Recognition of a PepSY domain-containing protein by a minibinder

A phenylalanine, one residue from the end of the target chain, offers its ring to a binding site otherwise rich in charged and polar groups. The target is a PepSY domain-containing protein from the Rhizobium/Agrobacterium group, and the binder is a 92-residue minibinder. Every structure here is predicted, and every outcome is computed from those structures rather than measured.

Target sequence: MITEQQAIEAAERFLTHRKYTPWDETSVRVTFSEIKSRPTFVVSAYDAVPPGEEEWMQPPSVPVAYLVDAIGGIVYGIETERGRTVFG

Starting binder sequence: SVNFEILEVDAFIFEGKITVLVYFKVKGLDFSIVVDEDNVENIDTFEISLEVGHDSEEVNLNDKGISSSETLEVKRRLSKTMVKAVEKYRAN

Backbone model:
Amino acid sequence: MITEQQAIEAAERFLTHRKYTPWDETSVRVTFSEIKSRPTFVVSAYDAVPPGEEEWMQPPSVPVAYLVDAIGGIVYGIETERGRTVFG
Amino acid sequence: SVNFEILEVDAFIFEGKITVLVYFKVKGLDFSIVVDEDNVENIDTFEISLEVGHDSEEVNLNDKGISSSETLEVKRRLSKTMVKAVEKYRAN
Repeated sequence: MITEQQAIEAAERFLTHRKYTPWDETSVRVTFSEIKSRPTFVVSAYDAVPPGEEEWMQPPSVPVAYLVDAIGGIVYGIETERGRTVFG
Repeated sequence: SVNFEILEVDAFIFEGKITVLVYFKVKGLDFSIVVDEDNVENIDTFEISLEVGHDSEEVNLNDKGISSSETLEVKRRLSKTMVKAVEKYRAN
């Protein structure tokens, strides 16, 4: 199995490929779960506040979770307020 | 014309390919689809999922009261949306 740090790094690489606003590093949480018998690190975080803005200026948000395959170390799905979506 | 609304379009890299995720609404129900760049024009391969609460499950739109002709229109509009999303991703 990969480590929790490796899972965080995989999720961060995926975030970069989505061309999203960087995540708030202080909000990053990792849990382990078996999702449909697939060992998964669930890496969640809020988006970072854009430079030059304050947190109170931000619309209400929920964290985005990245489903990292604990064996292969790839992000295979995401979970947002709209639900869980599996890519592969 | 079918009651169809795009809610969100997201593009990312999965398994080395540009991949597009679309959340959309048809007749008051929430759906999603994930298709890679090689298949965004191949509507016969589209696998649509119903979003129920925190879960999703692959469904046939006909089972949700959406006719075959409405389904074809939905898939054609999804294809157009996803092709544009791939083009936008490549341009950046």

That phenylalanine, target F87, meets binder F12, F14 and V34 in the starting model. Binder E8 and D10 form salt bridges with target R82 and R18, respectively. Each design is compared with the parent sequence, the best one so far, and a superior score means better predicted binding.

Design 1. I13L and F14V, both in the binder's first strand, give a design far inferior by the score. In the parent, I13 rests against target H17, while binder F14 covers target Y76, F87 and G88. The variant has no reliable placement on the target. Valine probably cannot span the surface that the ring covers, but I13L may share the blame.

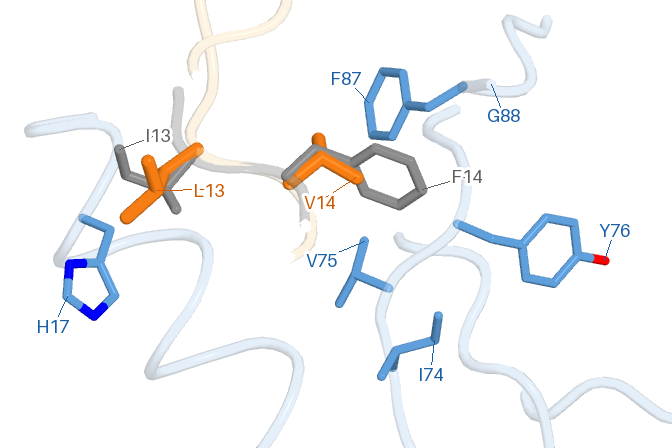
F14V and I13L near target H17, Y76, F87 and G88, with old side chains in gray, new ones in orange and target residues in blue. Each close-up shows one of several predicted models, with close polar atoms joined by dashes; a bond that most other predictions lack is treated as absent in the text.

Design 2. With H54R in a loop and Y89L in the helix, the binder is inferior by the score. The parent's H54 hydrogen-bonds to target E79, and its Y89 bonds to the backbone of target H17 and lies against K19. No dependable complex emerges for the variant. Both mutations remove a flat ring from the interface, and either loss could matter.

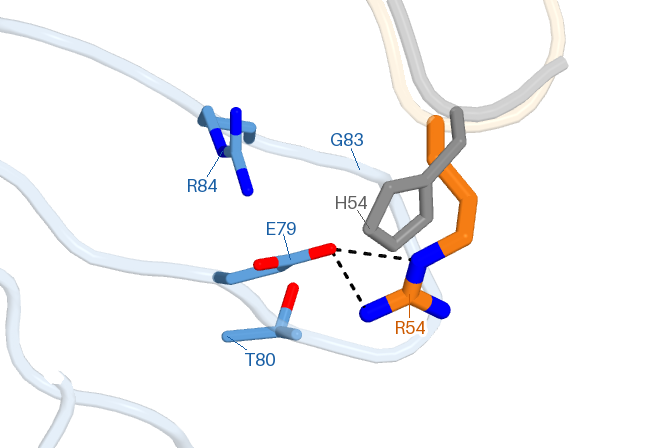
H54R beside target E79, T80, G83 and R84.

Design 3. F12Y, in the first strand, is far inferior by the score. Binder F12 sits among target F14, R18 and F87, whereas the tyrosine variant cannot be placed with confidence. The only addition is a hydroxyl, which suggests that this pocket lacks either the room or a hydrogen-bond partner for it.

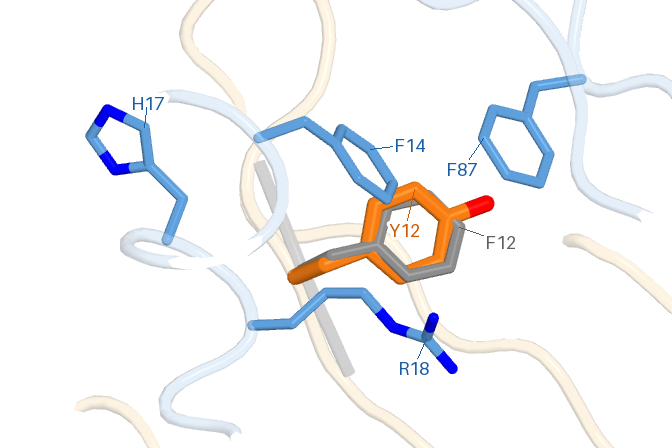
F12Y laid onto the parent's pose, with target F14, H17, R18 and F87.

Design 4. Pairing A11S in the first strand with S32R in the third proves superior by the score. Position 11 only grazes target H17 and R18, before and after. S32 has no stable contact, but R32 hydrogen-bonds to the backbone of target R82 and R84, and both bonds to and lies against T85. Binder Y23 and S56 lose their hydrogen bonds to target T85 and R84, respectively. Arginine suits exposed backbone carbonyls, although neither mutation is tested alone here. Both enter the parent sequence.

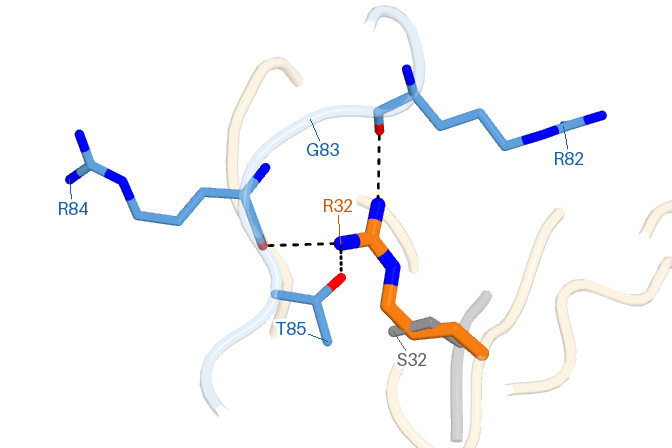
S32R alongside target R82, G83, R84 and T85.

Design 5. D55I in the fifth strand and N92E at the C-terminus make the design inferior by the score. E92 gains a salt bridge with target K19, but I55 gives up the aspartate's faint contacts with target K36 and R84. Binder H54 also loses its packing against target E79 and its backbone bond to R84, and binder Y89 no longer packs against target H17. These losses seem to outweigh the new charge pair.

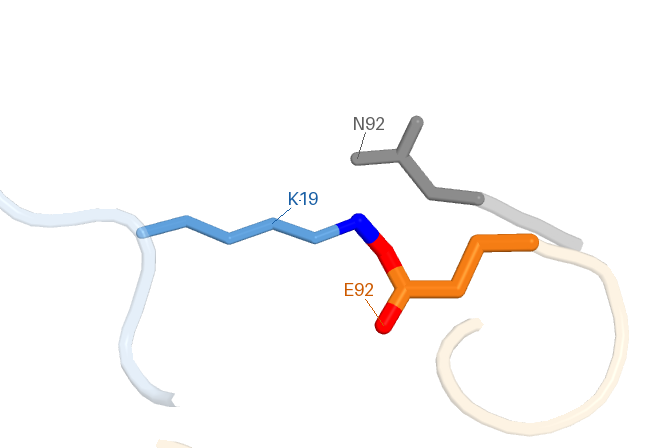
N92E next to target K19.

Design 6. The second-strand mutation L21E is far inferior by the score. L21 presses against target T85, and with glutamate the binding arrangement becomes uncertain. The likely cost is the loss of a well-fitted nonpolar side chain, perhaps compounded by burying a charge.

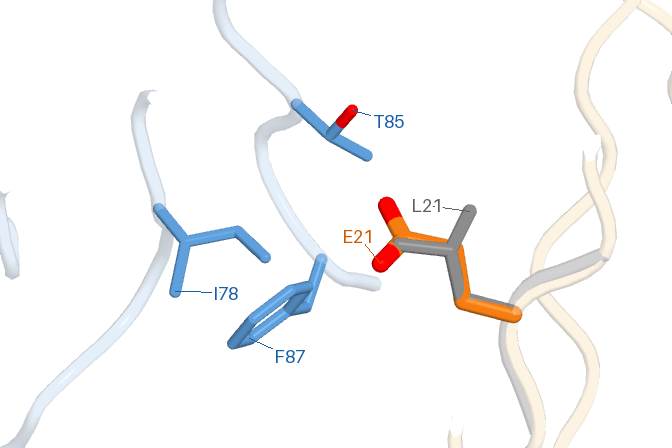
L21E superimposed on the parent's pose, with target I78, T85 and F87.

Design 7. R32N leaves the design about level by the score. Asparagine only brushes target T85 and makes none of the arginine's hydrogen bonds. However, binder Y23 recovers its bond to T85, and binder V34 settles against target F87. These contacts may compensate, so the arginine's network appears replaceable. The parent sequence keeps R32.

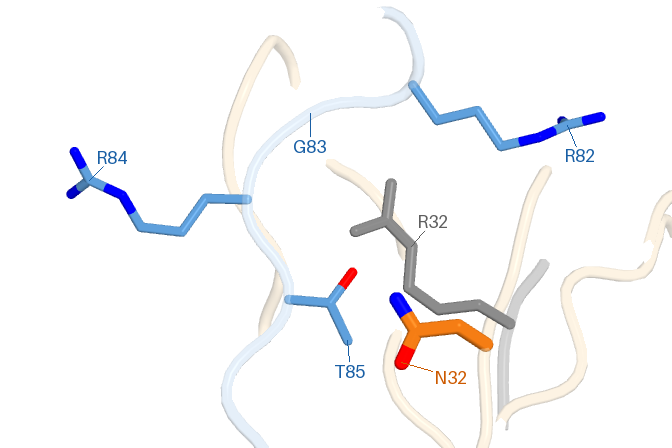
R32N beside target R82, G83, R84 and T85.

Design 8. L21T yields a design far inferior by the score. The leucine's contact with target T85 gives way to a complex too uncertain to interpret. Since neutral threonine fares as poorly as glutamate, the position probably depends on leucine's size and nonpolar character.

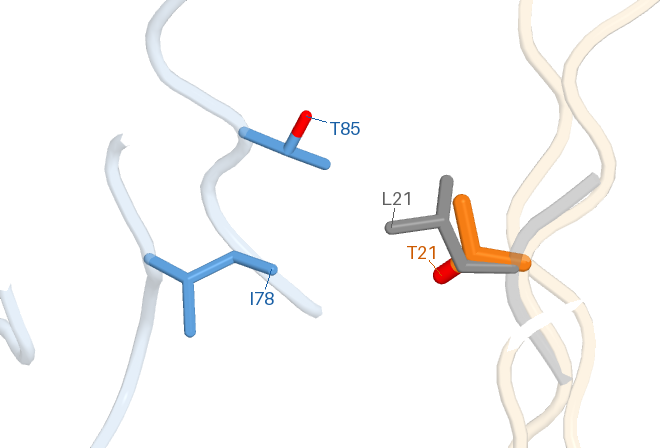
L21T laid onto the parent's pose, near target I78 and T85.

Design 9. With N92L, the design is comparable to its parent by the score. Leucine lies against target K19, which asparagine scarcely reaches. Extra packing at a chain end, which is likely to be mobile, seems to add little, and the mutation is not retained.

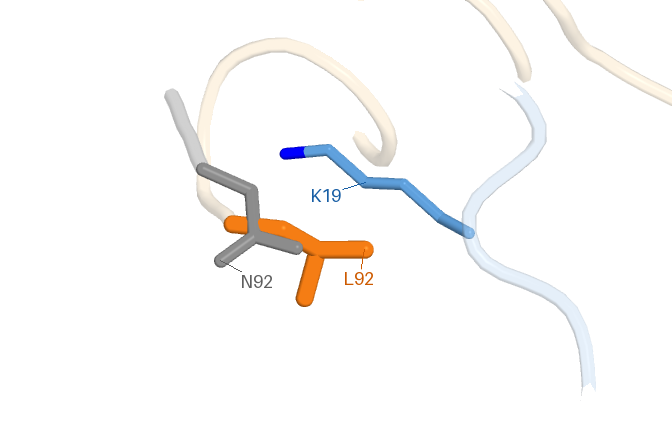
N92L next to target K19.

Design 10. F14Y together with R32N brings no clear change in the score. Binder Y14 keeps the ring's contacts with target Y76, F87 and G88 and adds I74, while N32 repeats the exchange of contacts seen in design 7. Because R32N alone is neutral, position 14 appears to tolerate the hydroxyl that position 12 does not. Neither mutation is kept.

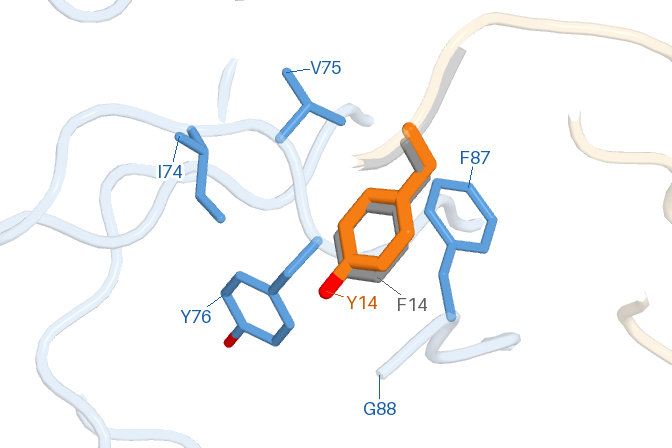
F14Y among target I74, Y76, F87 and G88.

Design 11. V34M, in the third strand, is far inferior by the score. In this parent V34 makes only a glancing contact with target T85, yet the methionine variant has no trustworthy pose. The contacts do not explain so large an effect, though a longer side chain might crowd the interface.

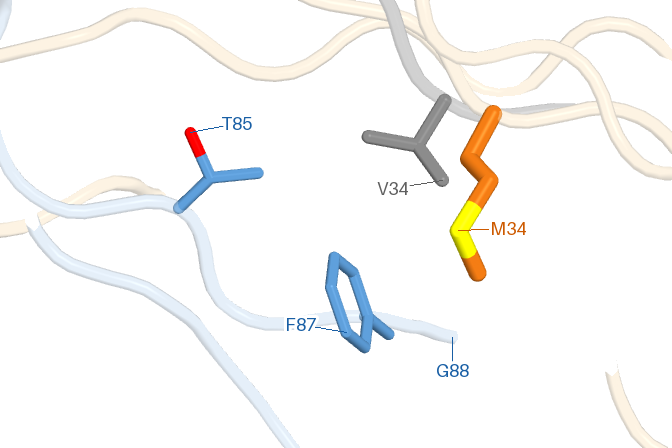
V34M near target T85, F87 and G88.

Design 12. Introducing D10P into the first strand leaves the binder far inferior by the score. D10 lies against target R18 and forms a salt bridge with it; the variant's position is unresolved. Proline removes both the charge and a backbone hydrogen-bond donor, so it may also distort the strand carrying binder F12 and F14.

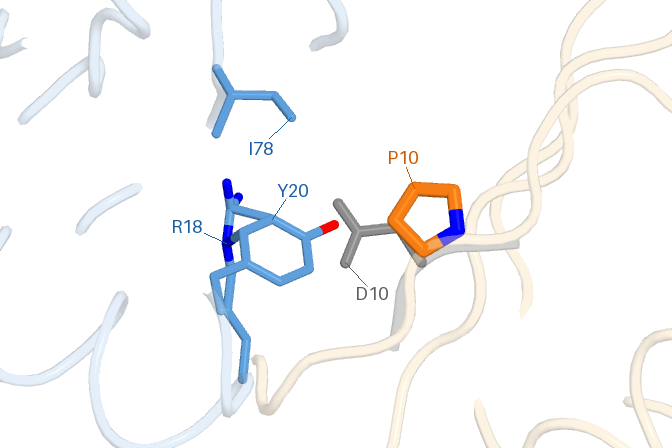
D10P with target R18, Y20 and I78.

Design 13. E51Q, in the fourth strand, is superior by the score. E51 hardly reaches target R82, whereas Q51 hydrogen-bonds to its backbone. An amide can donate a hydrogen bond to a carbonyl, as a carboxylate cannot, and either this or the removal of a charge may account for the gain. Although binder Y89 loses its packing against target H17, E51Q joins the parent sequence.

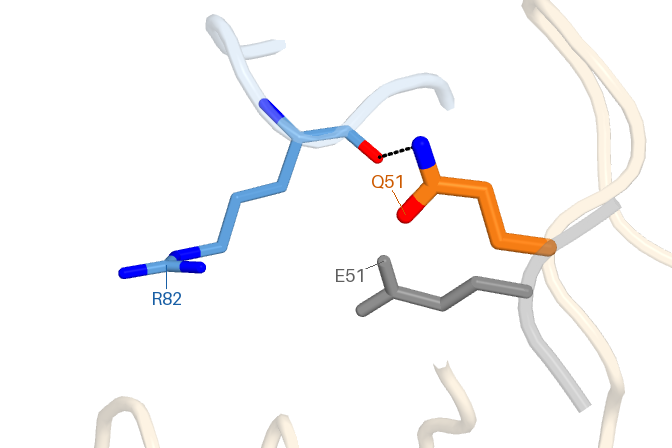
E51Q beside target R82.

Design 14. The design carrying D55M is far inferior by the score. D55 lightly touches target R84, and methionine finds no lasting contact. Binder R32 loses its bonds to the backbone of target R82 and R84, while binder Y23 regains its bond to T85. A similar exchange is harmless in design 7, so the loss of negative charge near R84 is a more plausible cause, and one that also fits D55I.

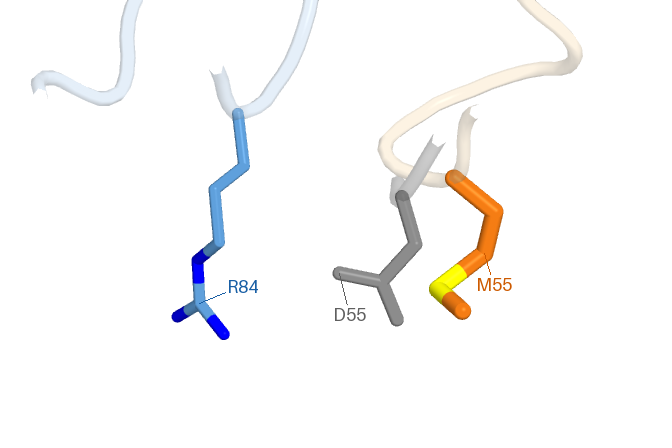
D55M near target R84.

Design 15. The loop mutation H54F makes the design superior by the score. In this parent, H54 offers only a backbone-to-backbone hydrogen bond with target R84. F54 preserves it and adds packing against target E79, G83 and R84. The larger, less polar ring probably fits well over the surface left open by the glycine. H54F is carried forward.

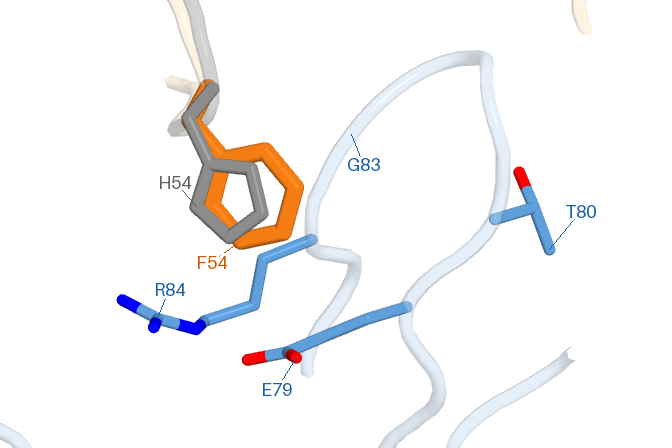
H54F with target E79, T80, G83 and R84.

Design 16. L61P, in a binder loop, is roughly equivalent by the score. Neither residue makes a persistent target contact. Binder Q51 loses its bond to the backbone of target R82 without evident cost, which cautions against crediting that bond alone for design 13. The parent sequence is unchanged.

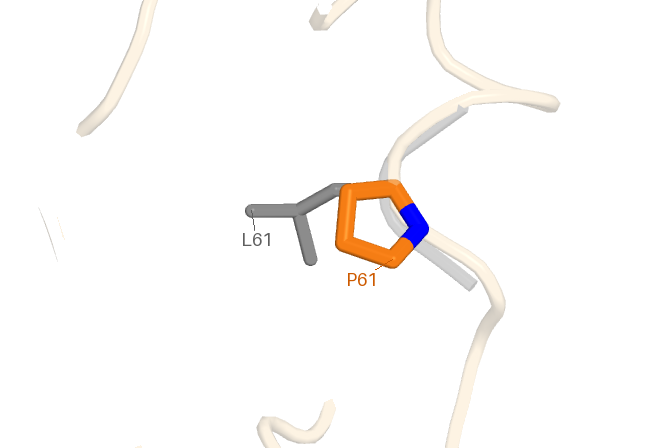
L61P, with no target residue close enough to be drawn.

Design 17. Combining D10E and F14L gives a design inferior by the score. E10 maintains the salt bridge with target R18, but binder L14 reaches only target F87, losing Y76 and G88. Binder R32 also stops packing against target T85, while binder S56 gains a bond to the R84 backbone. Reduced coverage at position 14 is the likelier cause, though it is not isolated.

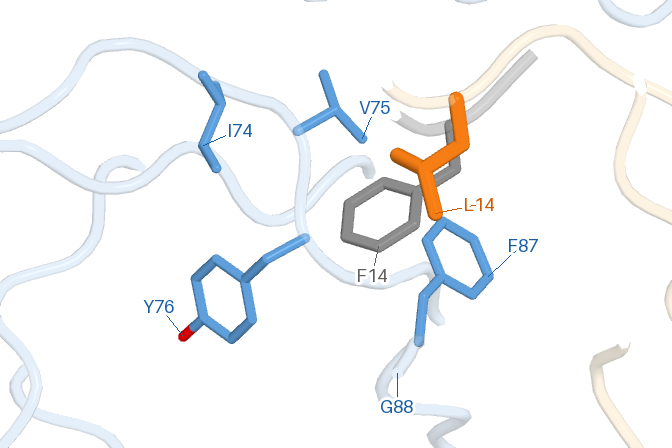
F14L near target Y76, F87 and G88.

Design 18. F14W with F54Q is inferior by the score. Binder W14 keeps target F87 and G88 but trades Y76 for V75. Q54 retains the backbone bond to target R84 and loses the ring's packing. Binder R32 and V34 also lose their packing against target T85 and F87, respectively. Giving up F54 plausibly contributes, leaving the effect of tryptophan uncertain.

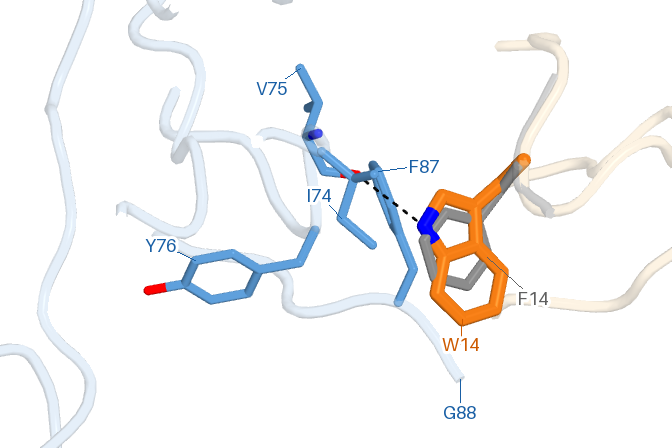
F14W among target V75, Y76, F87 and G88.

Design 19. F12Q and D55A together are far inferior by the score. In the parent, F12 fills the pocket formed by target F14, R18 and F87, and D55 now forms a salt bridge with target R84. The variant cannot be reliably positioned. Both sites are sensitive to other single mutations, so either could drive the decline.

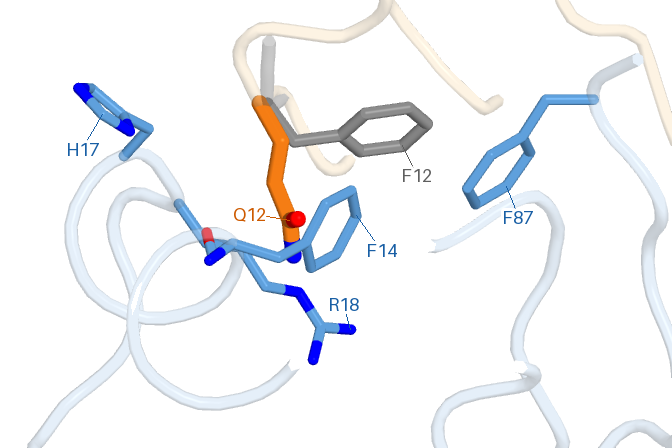
F12Q laid onto the parent's pose, with target F14, H17, R18 and F87.

The best sequence overall is design 15, which carries A11S, S32R, E51Q and H54F. It is far superior to the starting binder by the score, and its interface is predicted with confidence.

Final binder sequence: SVNFEILEVDSFIFEGKITVLVYFKVKGLDFRIVVDEDNVENIDTFEISLQVGFDSEEVNLNDKGISSSETLEVKRRLSKTMVKAVEKYRAN

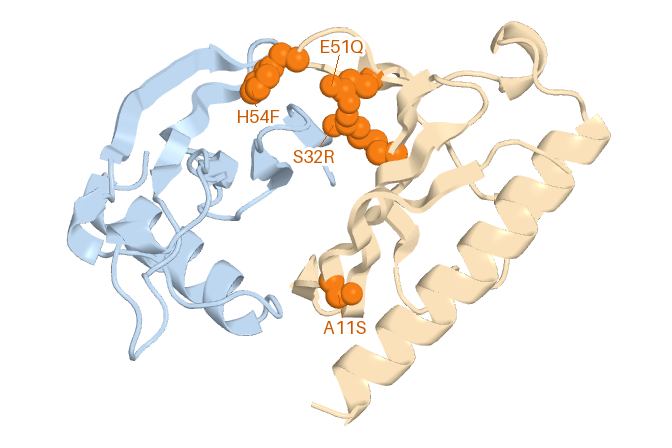
The whole final complex, with the target in pale blue, the binder in pale orange and side chains that differ from the start as orange spheres.

The predictions favor a closely fitted nonpolar core around target F87 and T85. On the binder, this means phenylalanine at 12, leucine at 21 and valine at 34, with phenylalanine or tyrosine at 14 to span target Y76, F87 and G88. Around that core, they favor acidic side chains facing the target's arginines: binder D10 with R18, D55 with R84, and E8, which is never varied, with R82. Along the target stretch from E79 to T85, the preferred binder residues are phenylalanine at 54 and glutamine at 51, while arginine and asparagine serve about equally at 32.

By the same predictions, the changes to avoid in the binder are polar groups at 12 or 21, methionine at 34, proline at 10 and nonpolar replacements for D55. Aliphatic residues at 14 also look unfavorable, though they appear only alongside other mutations. Extra contact between the binder's C-terminus and target K19 brings no evident gain in predicted binding.